The target is a rubredoxin-like domain-containing protein from Bacteria candidate phyla.

Target sequence: MIKYECKGCGTLIYLEEEGEPSCPVCRMTMTELGECKKPAKIKKFICPECEHVFYMETGDYPYKCPFCDYTFPPTPKLQQEEKL

Starting antibody Fv, with heavy (HC) and light (LC) chains each numbered sequentially: VH: EVKLHQSGAELVNPGASVKISCKAPGYTYGGDIIEWVKQRPGHGLEWIGEIDLDDGDTNYNEKFKDKATFTADTSSNTAYMQLSSLTSDDSAVYYCAKYRFQYWGQGTTVTVSS VL: DIELTQSPSSMYASLGERVTITCKASQDVSFRLNWFQQKPGKSPKTLIYHAKNLADGVPSRFSGSGSGQDYSLIISSLEFEDMGIYYCLQSGSYPLTFGGGTKLELK

Here is the predicted structure of the unmutated complex.
């Protein structure tokens, strides 16, 4: 895997292939730290918009896709229950 | 409004067990971790633990490891928490949450009769 | 376990007042600090995630600040609907832990 670090907030992400990710938390451009073995405690995320796959350490959560403008969590724009 | 739906209130005897359900919206985007939280009056909020709906991996708060058991039905996007050997200290409102607490269930009140 | 100390435990404030609630962690949580509002009989509602980010549908009068061990929730101009209990949560280390809460009452 390829390890990336956000210098602004210290968020780490891991990719299977090299890319140019933005921080999924603070949106700053991330710095590539190089190749690494798969860390033991990471979780997989898939962007529903662009379908890119990325991994974060357990305990971290993405708020923006590193590769597009998609915002987590998924929010259906037109699906709200009508109030009584 | 897209929220988690929890099962209804429970009135149970001491020593019994109860199983609370939490149904999530049918999205599968990663990060399908369900958090479980306890709230007693005057005691604030306590994290019980979590279950990953994708692989069934669990993480329990040590305080609750002998009290709570998490399971899931991935085909229905439903998580379950079983509370065993109930005592009056287990009387509380129990919440589930998803996406690191971005979505919450409505709560399930458990009352253990004295 | 990481302890979160909220201050104050309760307060009275007037409409239009600027309100600041603090959360001090026993260890560095590296921005993994979240803020919730709970009204009587309701589920908690997320206000701020990852220290500074406003959750969807939350009024812009709410903001978060801080780093390391010291975090704050700020309401720039208090409204009647802001009455309730405010909690912080750290998600940087297991087990996840909540602050003791801050009860905000209008005067």

All structures and binding outcomes described here are computed predictions, not measurements.

Relative to the starting design, HC Y99G is predicted to weaken association with the target greatly. HC Tyr99, in CDR-H3, rests against target Tyr61, Pro73 and Pro74. Glycine offers no side chain to this aromatic, proline-rich surface, which may explain why no reliable pose emerges.

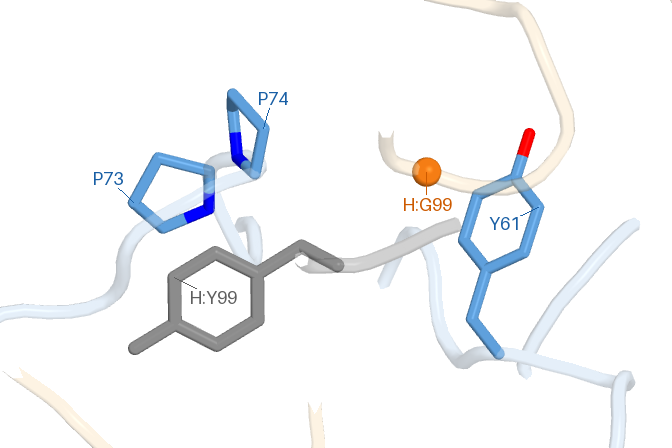
HC Y99G near target Tyr61, Pro73 and Pro74, with the old side chain gray, the new one orange and target residues blue. The close-ups each come from a single predicted structure, whose polar contacts are dashed; only those that persist from model to model count as bonds in the text.

For HC G31I with LC F31W/S91T, predicted affinity stays level. In CDR-H1, isoleucine meets target Lys43 and Phe45, while the CDR-L1 tryptophan extends a contact with target Cys9 to Cys26. LC residue 91 still only grazes target Gly59. The added bulk brings no net benefit, and the starting design remains the incumbent, the best design so far.

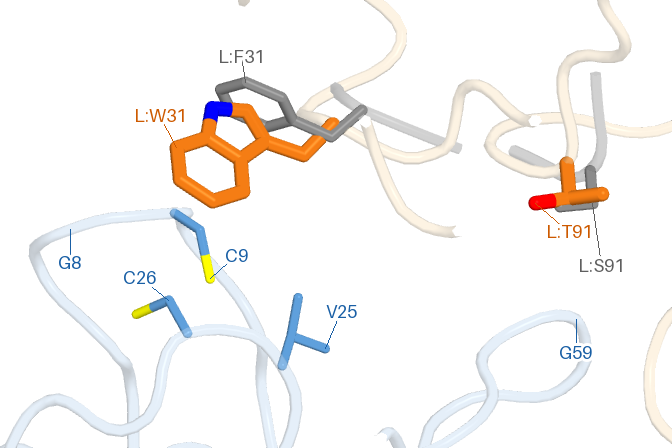
LC F31W/S91T near target Cys9, Val25, Cys26 and Gly59.

The HC Y29R change leaves modelled affinity about the same. HC Tyr29, in CDR-H1, forms a main-chain hydrogen bond with target Ile46 and lies against Pro48 and Pro74, whereas arginine merely brushes Ile46. A new contact between HC Tyr27 and target Gln79 may compensate, although HC Val2 leaves target Pro76.

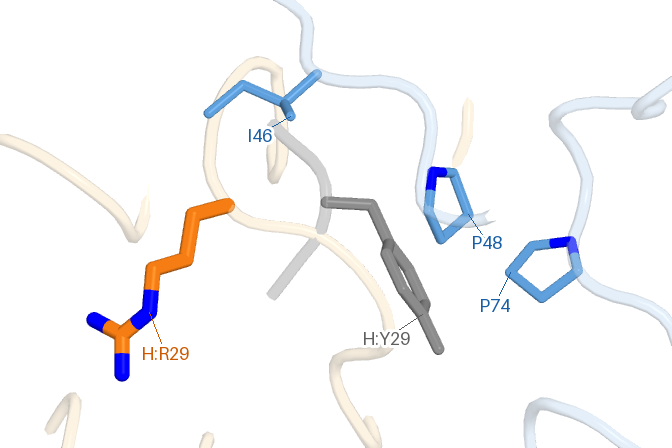
HC Y29R near target Ile46, Pro48 and Pro74.

The LC S91D design is expected to bind about as strongly as the incumbent. The CDR-L3 serine hardly reaches target Gly59, and aspartate finds no lasting partner, suggesting a peripheral position. Elsewhere, HC Asp54 and HC Asp57 gain salt bridges to target Lys43 and Lys41, respectively, while HC Gln102 loses target Pro73.

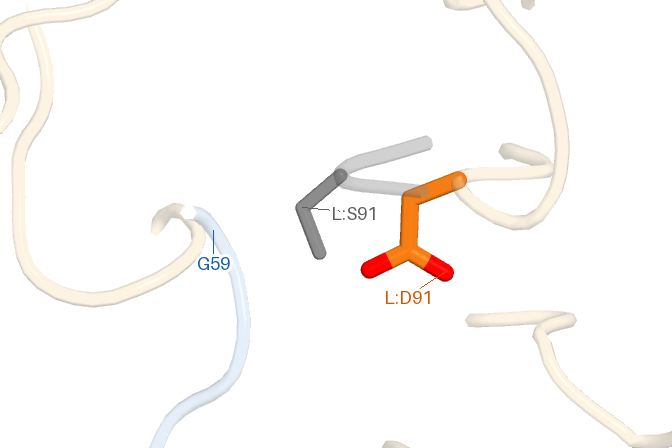
LC S91D near target Gly59.

Compared with the incumbent, LC N53Y binds more tightly in the prediction. The CDR-L2 asparagine only skims target Val25, but tyrosine hydrogen-bonds to that residue's backbone and packs against target Tyr63. LC His50 also gains a hydrogen bond to the backbone of target Tyr61. A long aromatic side chain with a polar tip appears to suit this site, and the design becomes the incumbent.

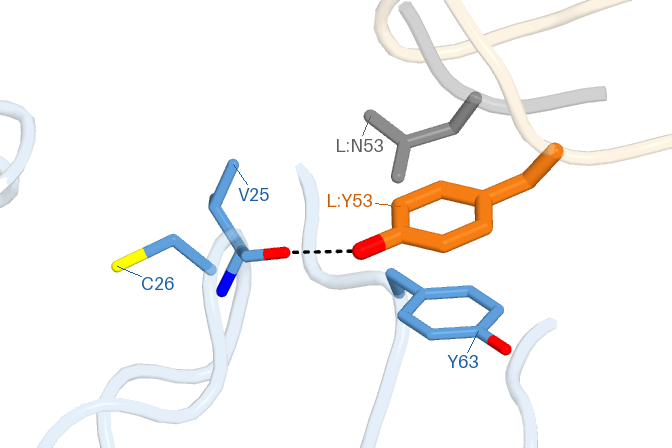
LC N53Y near target Val25, Cys26 and Tyr63.

Against this incumbent, HC Y29E weakens the predicted association. Glutamate still touches target Ile46 but gives up the main-chain hydrogen bond and both proline contacts. The pose shifts, and HC Asp57 loses its salt bridge to target Lys43. Since arginine is tolerated in the starting design, the cost may reflect a short acidic side chain beside a nonpolar surface more than loss of the ring.

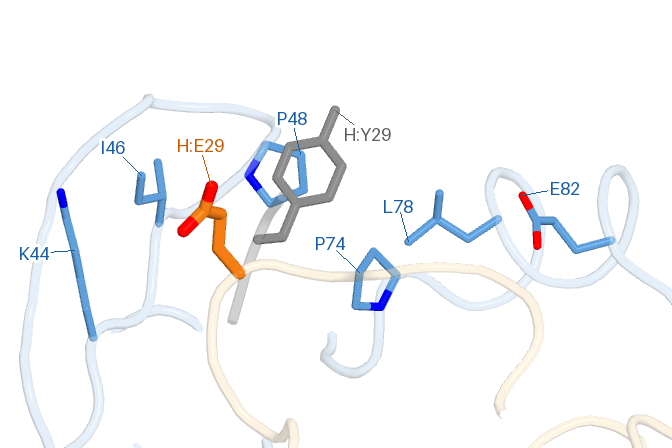
HC Y29E near target Lys44, Ile46, Pro48 and Pro74.

For HC D55S, computed affinity falls sharply. In the incumbent, this CDR-H2 aspartate is one of the acidic residues paired with target Lys43. Neutral serine cannot form that salt bridge, and the complex has no dependable pose, suggesting that the charge helps to anchor the loop.

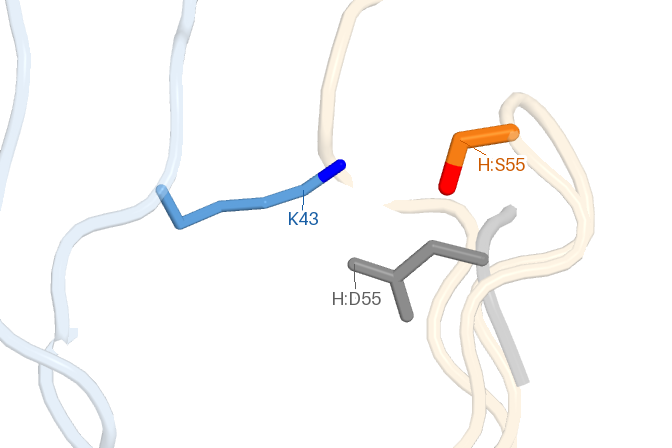
HC D55S near target Lys43.

The LC Y94R change decreases predicted affinity. The CDR-L3 tyrosine lies on target Gly59, whose exposed backbone plausibly suits a flat ring, while arginine makes only a glancing contact with target Thr58. As the pose moves, HC Asp55 and HC Asp57 release target Lys43, and HC Gln102 leaves target Pro73. New salt bridges from HC Asp54 to target Lys43 and HC Asp57 to target Lys41 apparently do not compensate.

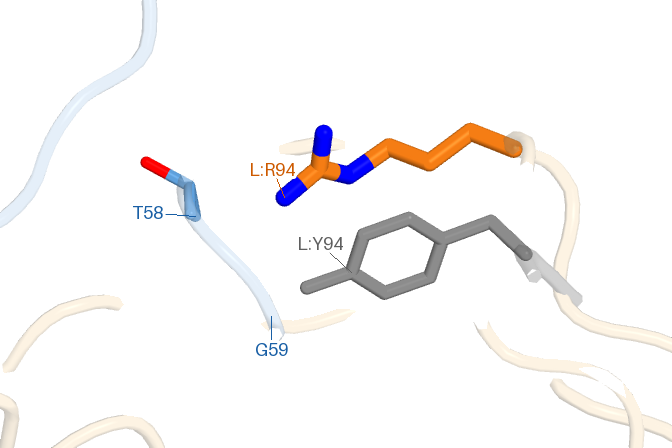
LC Y94R near target Thr58 and Gly59.

The design combining HC Y29H with LC R32I/H50I is expected to bind far less strongly, and no reliable pose is found. Besides replacing the tyrosine at target Ile46, it removes the salt bridge from LC Arg32 to target Asp60 and that arginine's hydrogen bond to target Thr11. The bond from LC His50 to the target Tyr61 backbone also goes. Isoleucine side chains can make none of these polar interactions, but the loss cannot be assigned to one substitution.

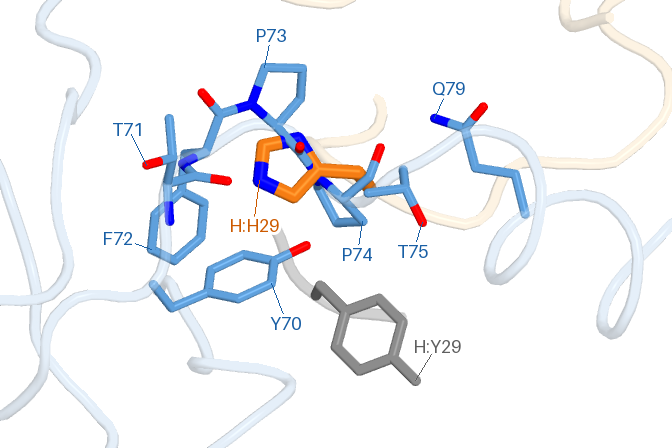
HC Y29H, laid onto the earlier design's pose, near target Phe72, Pro73 and Pro74.

Set against the incumbent, HC Y27S with LC R32S/Y49D gives much weaker modelled binding and no credible pose. HC Tyr27 has only a marginal contact with target Pro74, whereas the framework residue LC Tyr49 packs against target Tyr63 and hydrogen-bonds to the Phe72 backbone. The salt bridge from LC Arg32 is again removed. All three replacements are smaller, and their individual effects are unresolved.

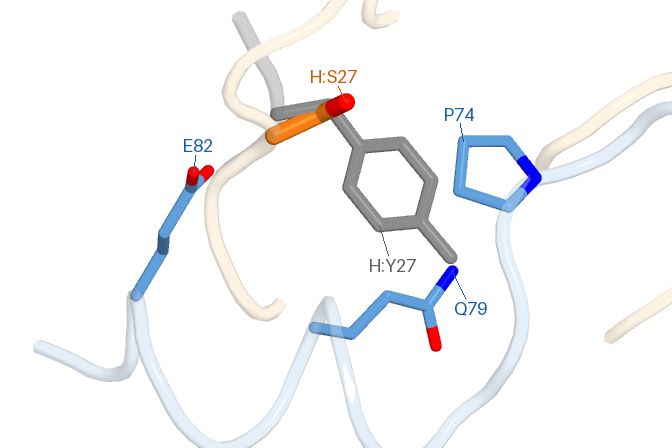
HC Y27S, laid onto the earlier design's pose, near target Pro74, Gln79 and Glu82.

Relative to the incumbent, LC Y53R is predicted to weaken association. Arginine keeps the contact with target Tyr63 but not the hydrogen bond to the target Val25 backbone. The pose shifts, with the same exchange of HC salt bridges seen for LC Y94R. Tyrosine may outperform both asparagine and arginine because it engages the two target residues at once.

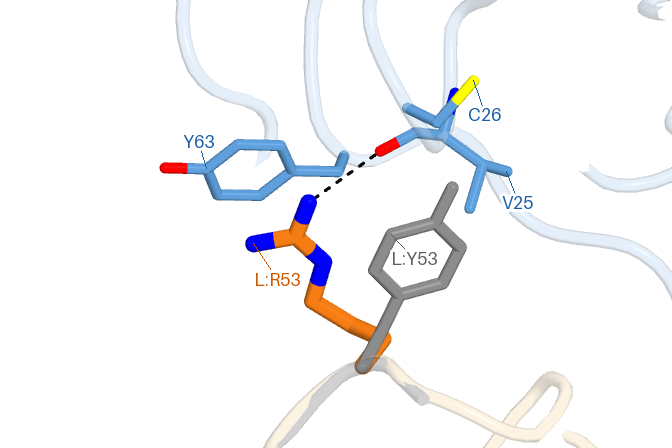
LC Y53R near target Val25, Cys26 and Tyr63, with the old binder laid onto the new pose.

For HC Y99K, predicted affinity drops steeply, and the pose becomes uncertain. A flexible, charged chain replaces the ring lying against target Tyr61 and Pro73. Together with the glycine result, this suggests that simply having a long side chain is insufficient here.

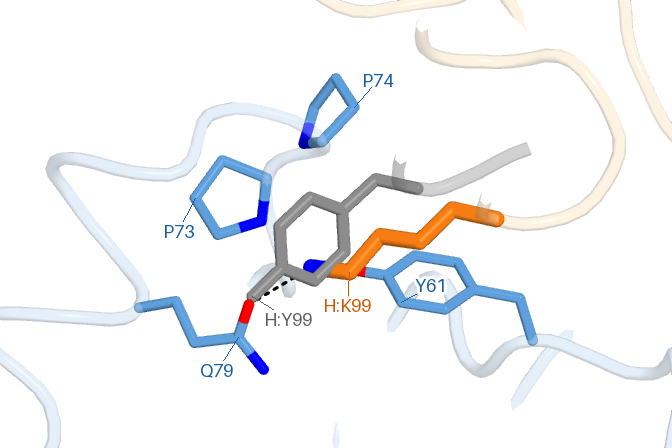
HC Y99K near target Tyr61, Pro73 and Pro74.

Introducing HC T28N/R100T with LC Y53R greatly decreases computed affinity and leaves no dependable pose. HC Thr28 scarcely meets target Ile46, while HC Arg100, in CDR-H3, hydrogen-bonds to the target Gly59 backbone and lies against Tyr61. LC Y53R is unfavorable alone, but the larger loss suggests that the HC substitutions add to its cost in this combination.

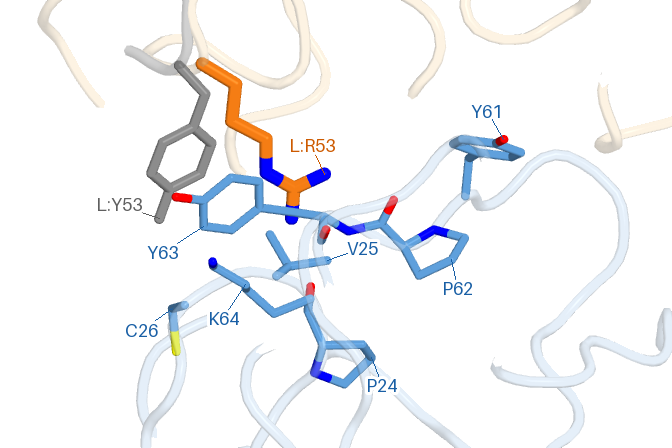
LC Y53R, laid onto the earlier design's pose, near target Val25, Tyr61 and Tyr63.

The design with HC R100T alone is expected to bind about as strongly as the incumbent. Threonine loses target Gly59, including the hydrogen bond, but still packs against target Tyr61. The arginine's charge and reach therefore seem dispensable in this background.

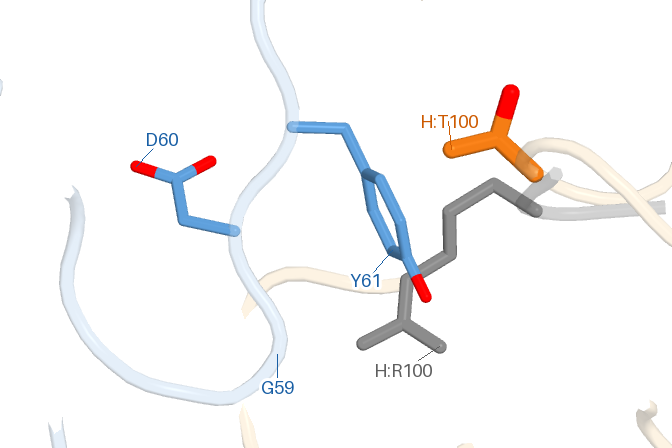
HC R100T near target Gly59, Asp60 and Tyr61.

Compared with the incumbent, HC Y99R binds far more weakly in the prediction. As with lysine, no reliable pose remains. The guanidinium group is flat but charged, and apparently cannot stand in for an aromatic ring against target Tyr61 and Pro73.

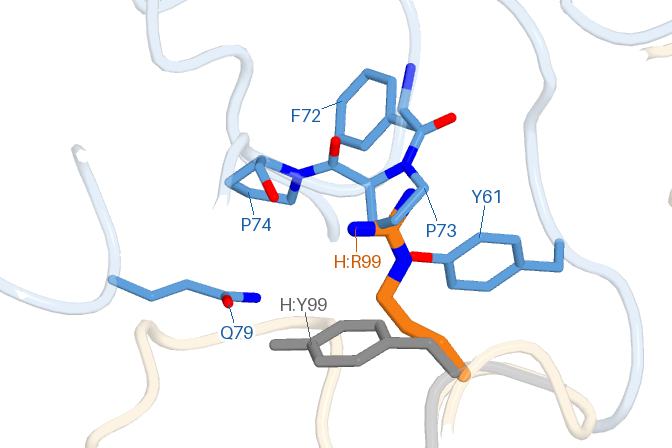
HC Y99R, laid onto the earlier design's pose, near target Tyr61, Pro73 and Pro74.

Relative to the incumbent, HC G31N/Y99F/R100H strengthens the predicted association. Where glycine made only faint contacts, HC Asn31 forms a main-chain hydrogen bond with target Lys44, on a strand, and packs against target Phe45. HC Phe99 covers target Pro73 and Pro74, suggesting that the ring matters more than the tyrosine hydroxyl. HC His100 retains target Tyr61 without the Gly59 bond, and HC Tyr29 loses target Pro74. No design isolates the source of the gain, and all three substitutions enter the incumbent.

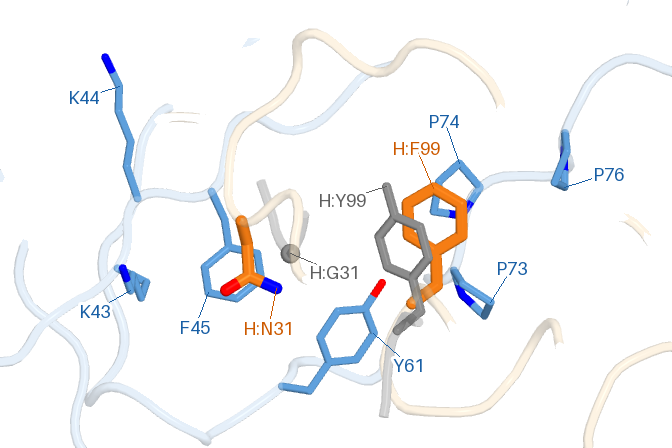
HC G31N/Y99F near target Lys43, Lys44, Phe45, Pro73 and Pro74.

For HC G30P, modelled affinity falls. The CDR-H1 glycine is only just within reach of target Lys44. Proline packs against target Ile46, but neighboring HC Tyr29 loses both its packing and its main-chain hydrogen bond there. HC Tyr29 also takes over target Pro74 from HC Tyr27. Proline's rigid backbone probably distorts the loop where it pairs with the target strand.

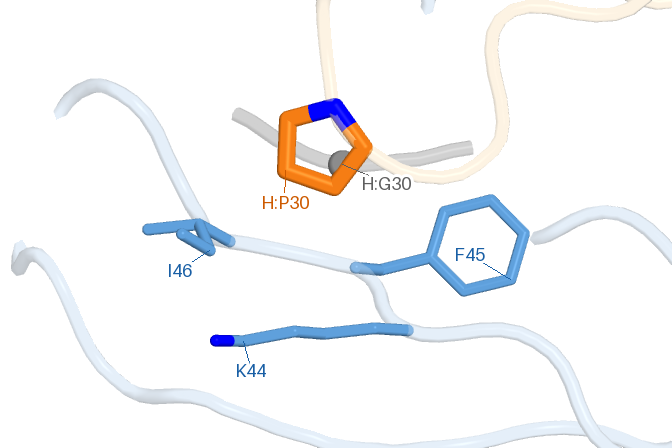
HC G30P near target Lys44, Phe45 and Ile46.

The HC Q102H change increases predicted affinity and is carried forward. Both glutamine and histidine at this CDR-H3 position lie against target Pro73, so the contacts do not explain the gain. The imidazole ring may simply fit the proline better.

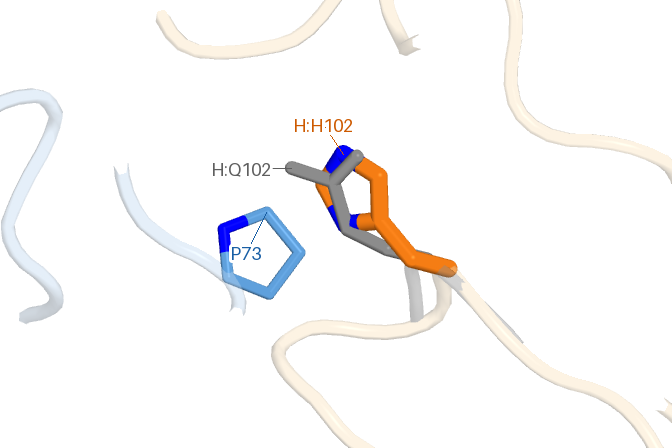
HC Q102H near target Pro73.

The best design overall carries HC G31N/Y99F/R100H/Q102H and LC N53Y. It is predicted to bind far more strongly than the starting design, with a confidently modelled interface.

Final sequence: VH: EVKLHQSGAELVNPGASVKISCKAPGYTYGNDIIEWVKQRPGHGLEWIGEIDLDDGDTNYNEKFKDKATFTADTSSNTAYMQLSSLTSDDSAVYYCAKFHFHYWGQGTTVTVSS VL: DIELTQSPSSMYASLGERVTITCKASQDVSFRLNWFQQKPGKSPKTLIYHAKYLADGVPSRFSGSGSGQDYSLIISSLEFEDMGIYYCLQSGSYPLTFGGGTKLELK

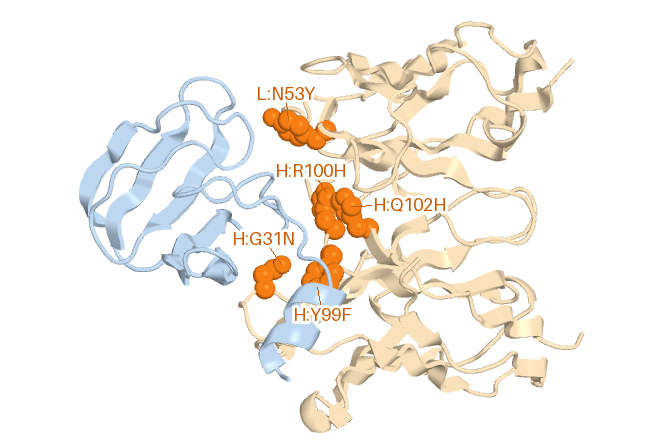
The final complex, with the target pale blue, the binder pale orange and side chains that differ from the start shown as orange spheres.

Against this target, the predictions favor rings on the surface formed by Tyr61, Pro73 and Pro74. HC position 99 needs an uncharged aromatic residue, and histidine is preferred to glutamine at HC 102. HC 100 is more permissive, with arginine, threonine and histidine all reaching target Tyr61. Along the target strand, the favored design keeps main-chain hydrogen bonds from HC Tyr29 to Ile46 and from HC Asn31 to Lys44, with glycine between them. It also surrounds target Lys43 with aspartates at HC 52, 55 and 57, of which only HC Asp55 is tested directly.

On the LC, the predictions favor tyrosine at position 53, spanning target Val25 and Tyr63, and at position 94, over target Gly59. LC Arg32, Tyr49 and His50 are best retained for their polar contacts, although that evidence comes only from combined substitutions. The changes predicted to be unfavorable are glycine or a basic residue at HC 99, glutamate at HC 29, proline at HC 30, serine at HC 55, and arginine at LC 53 or 94.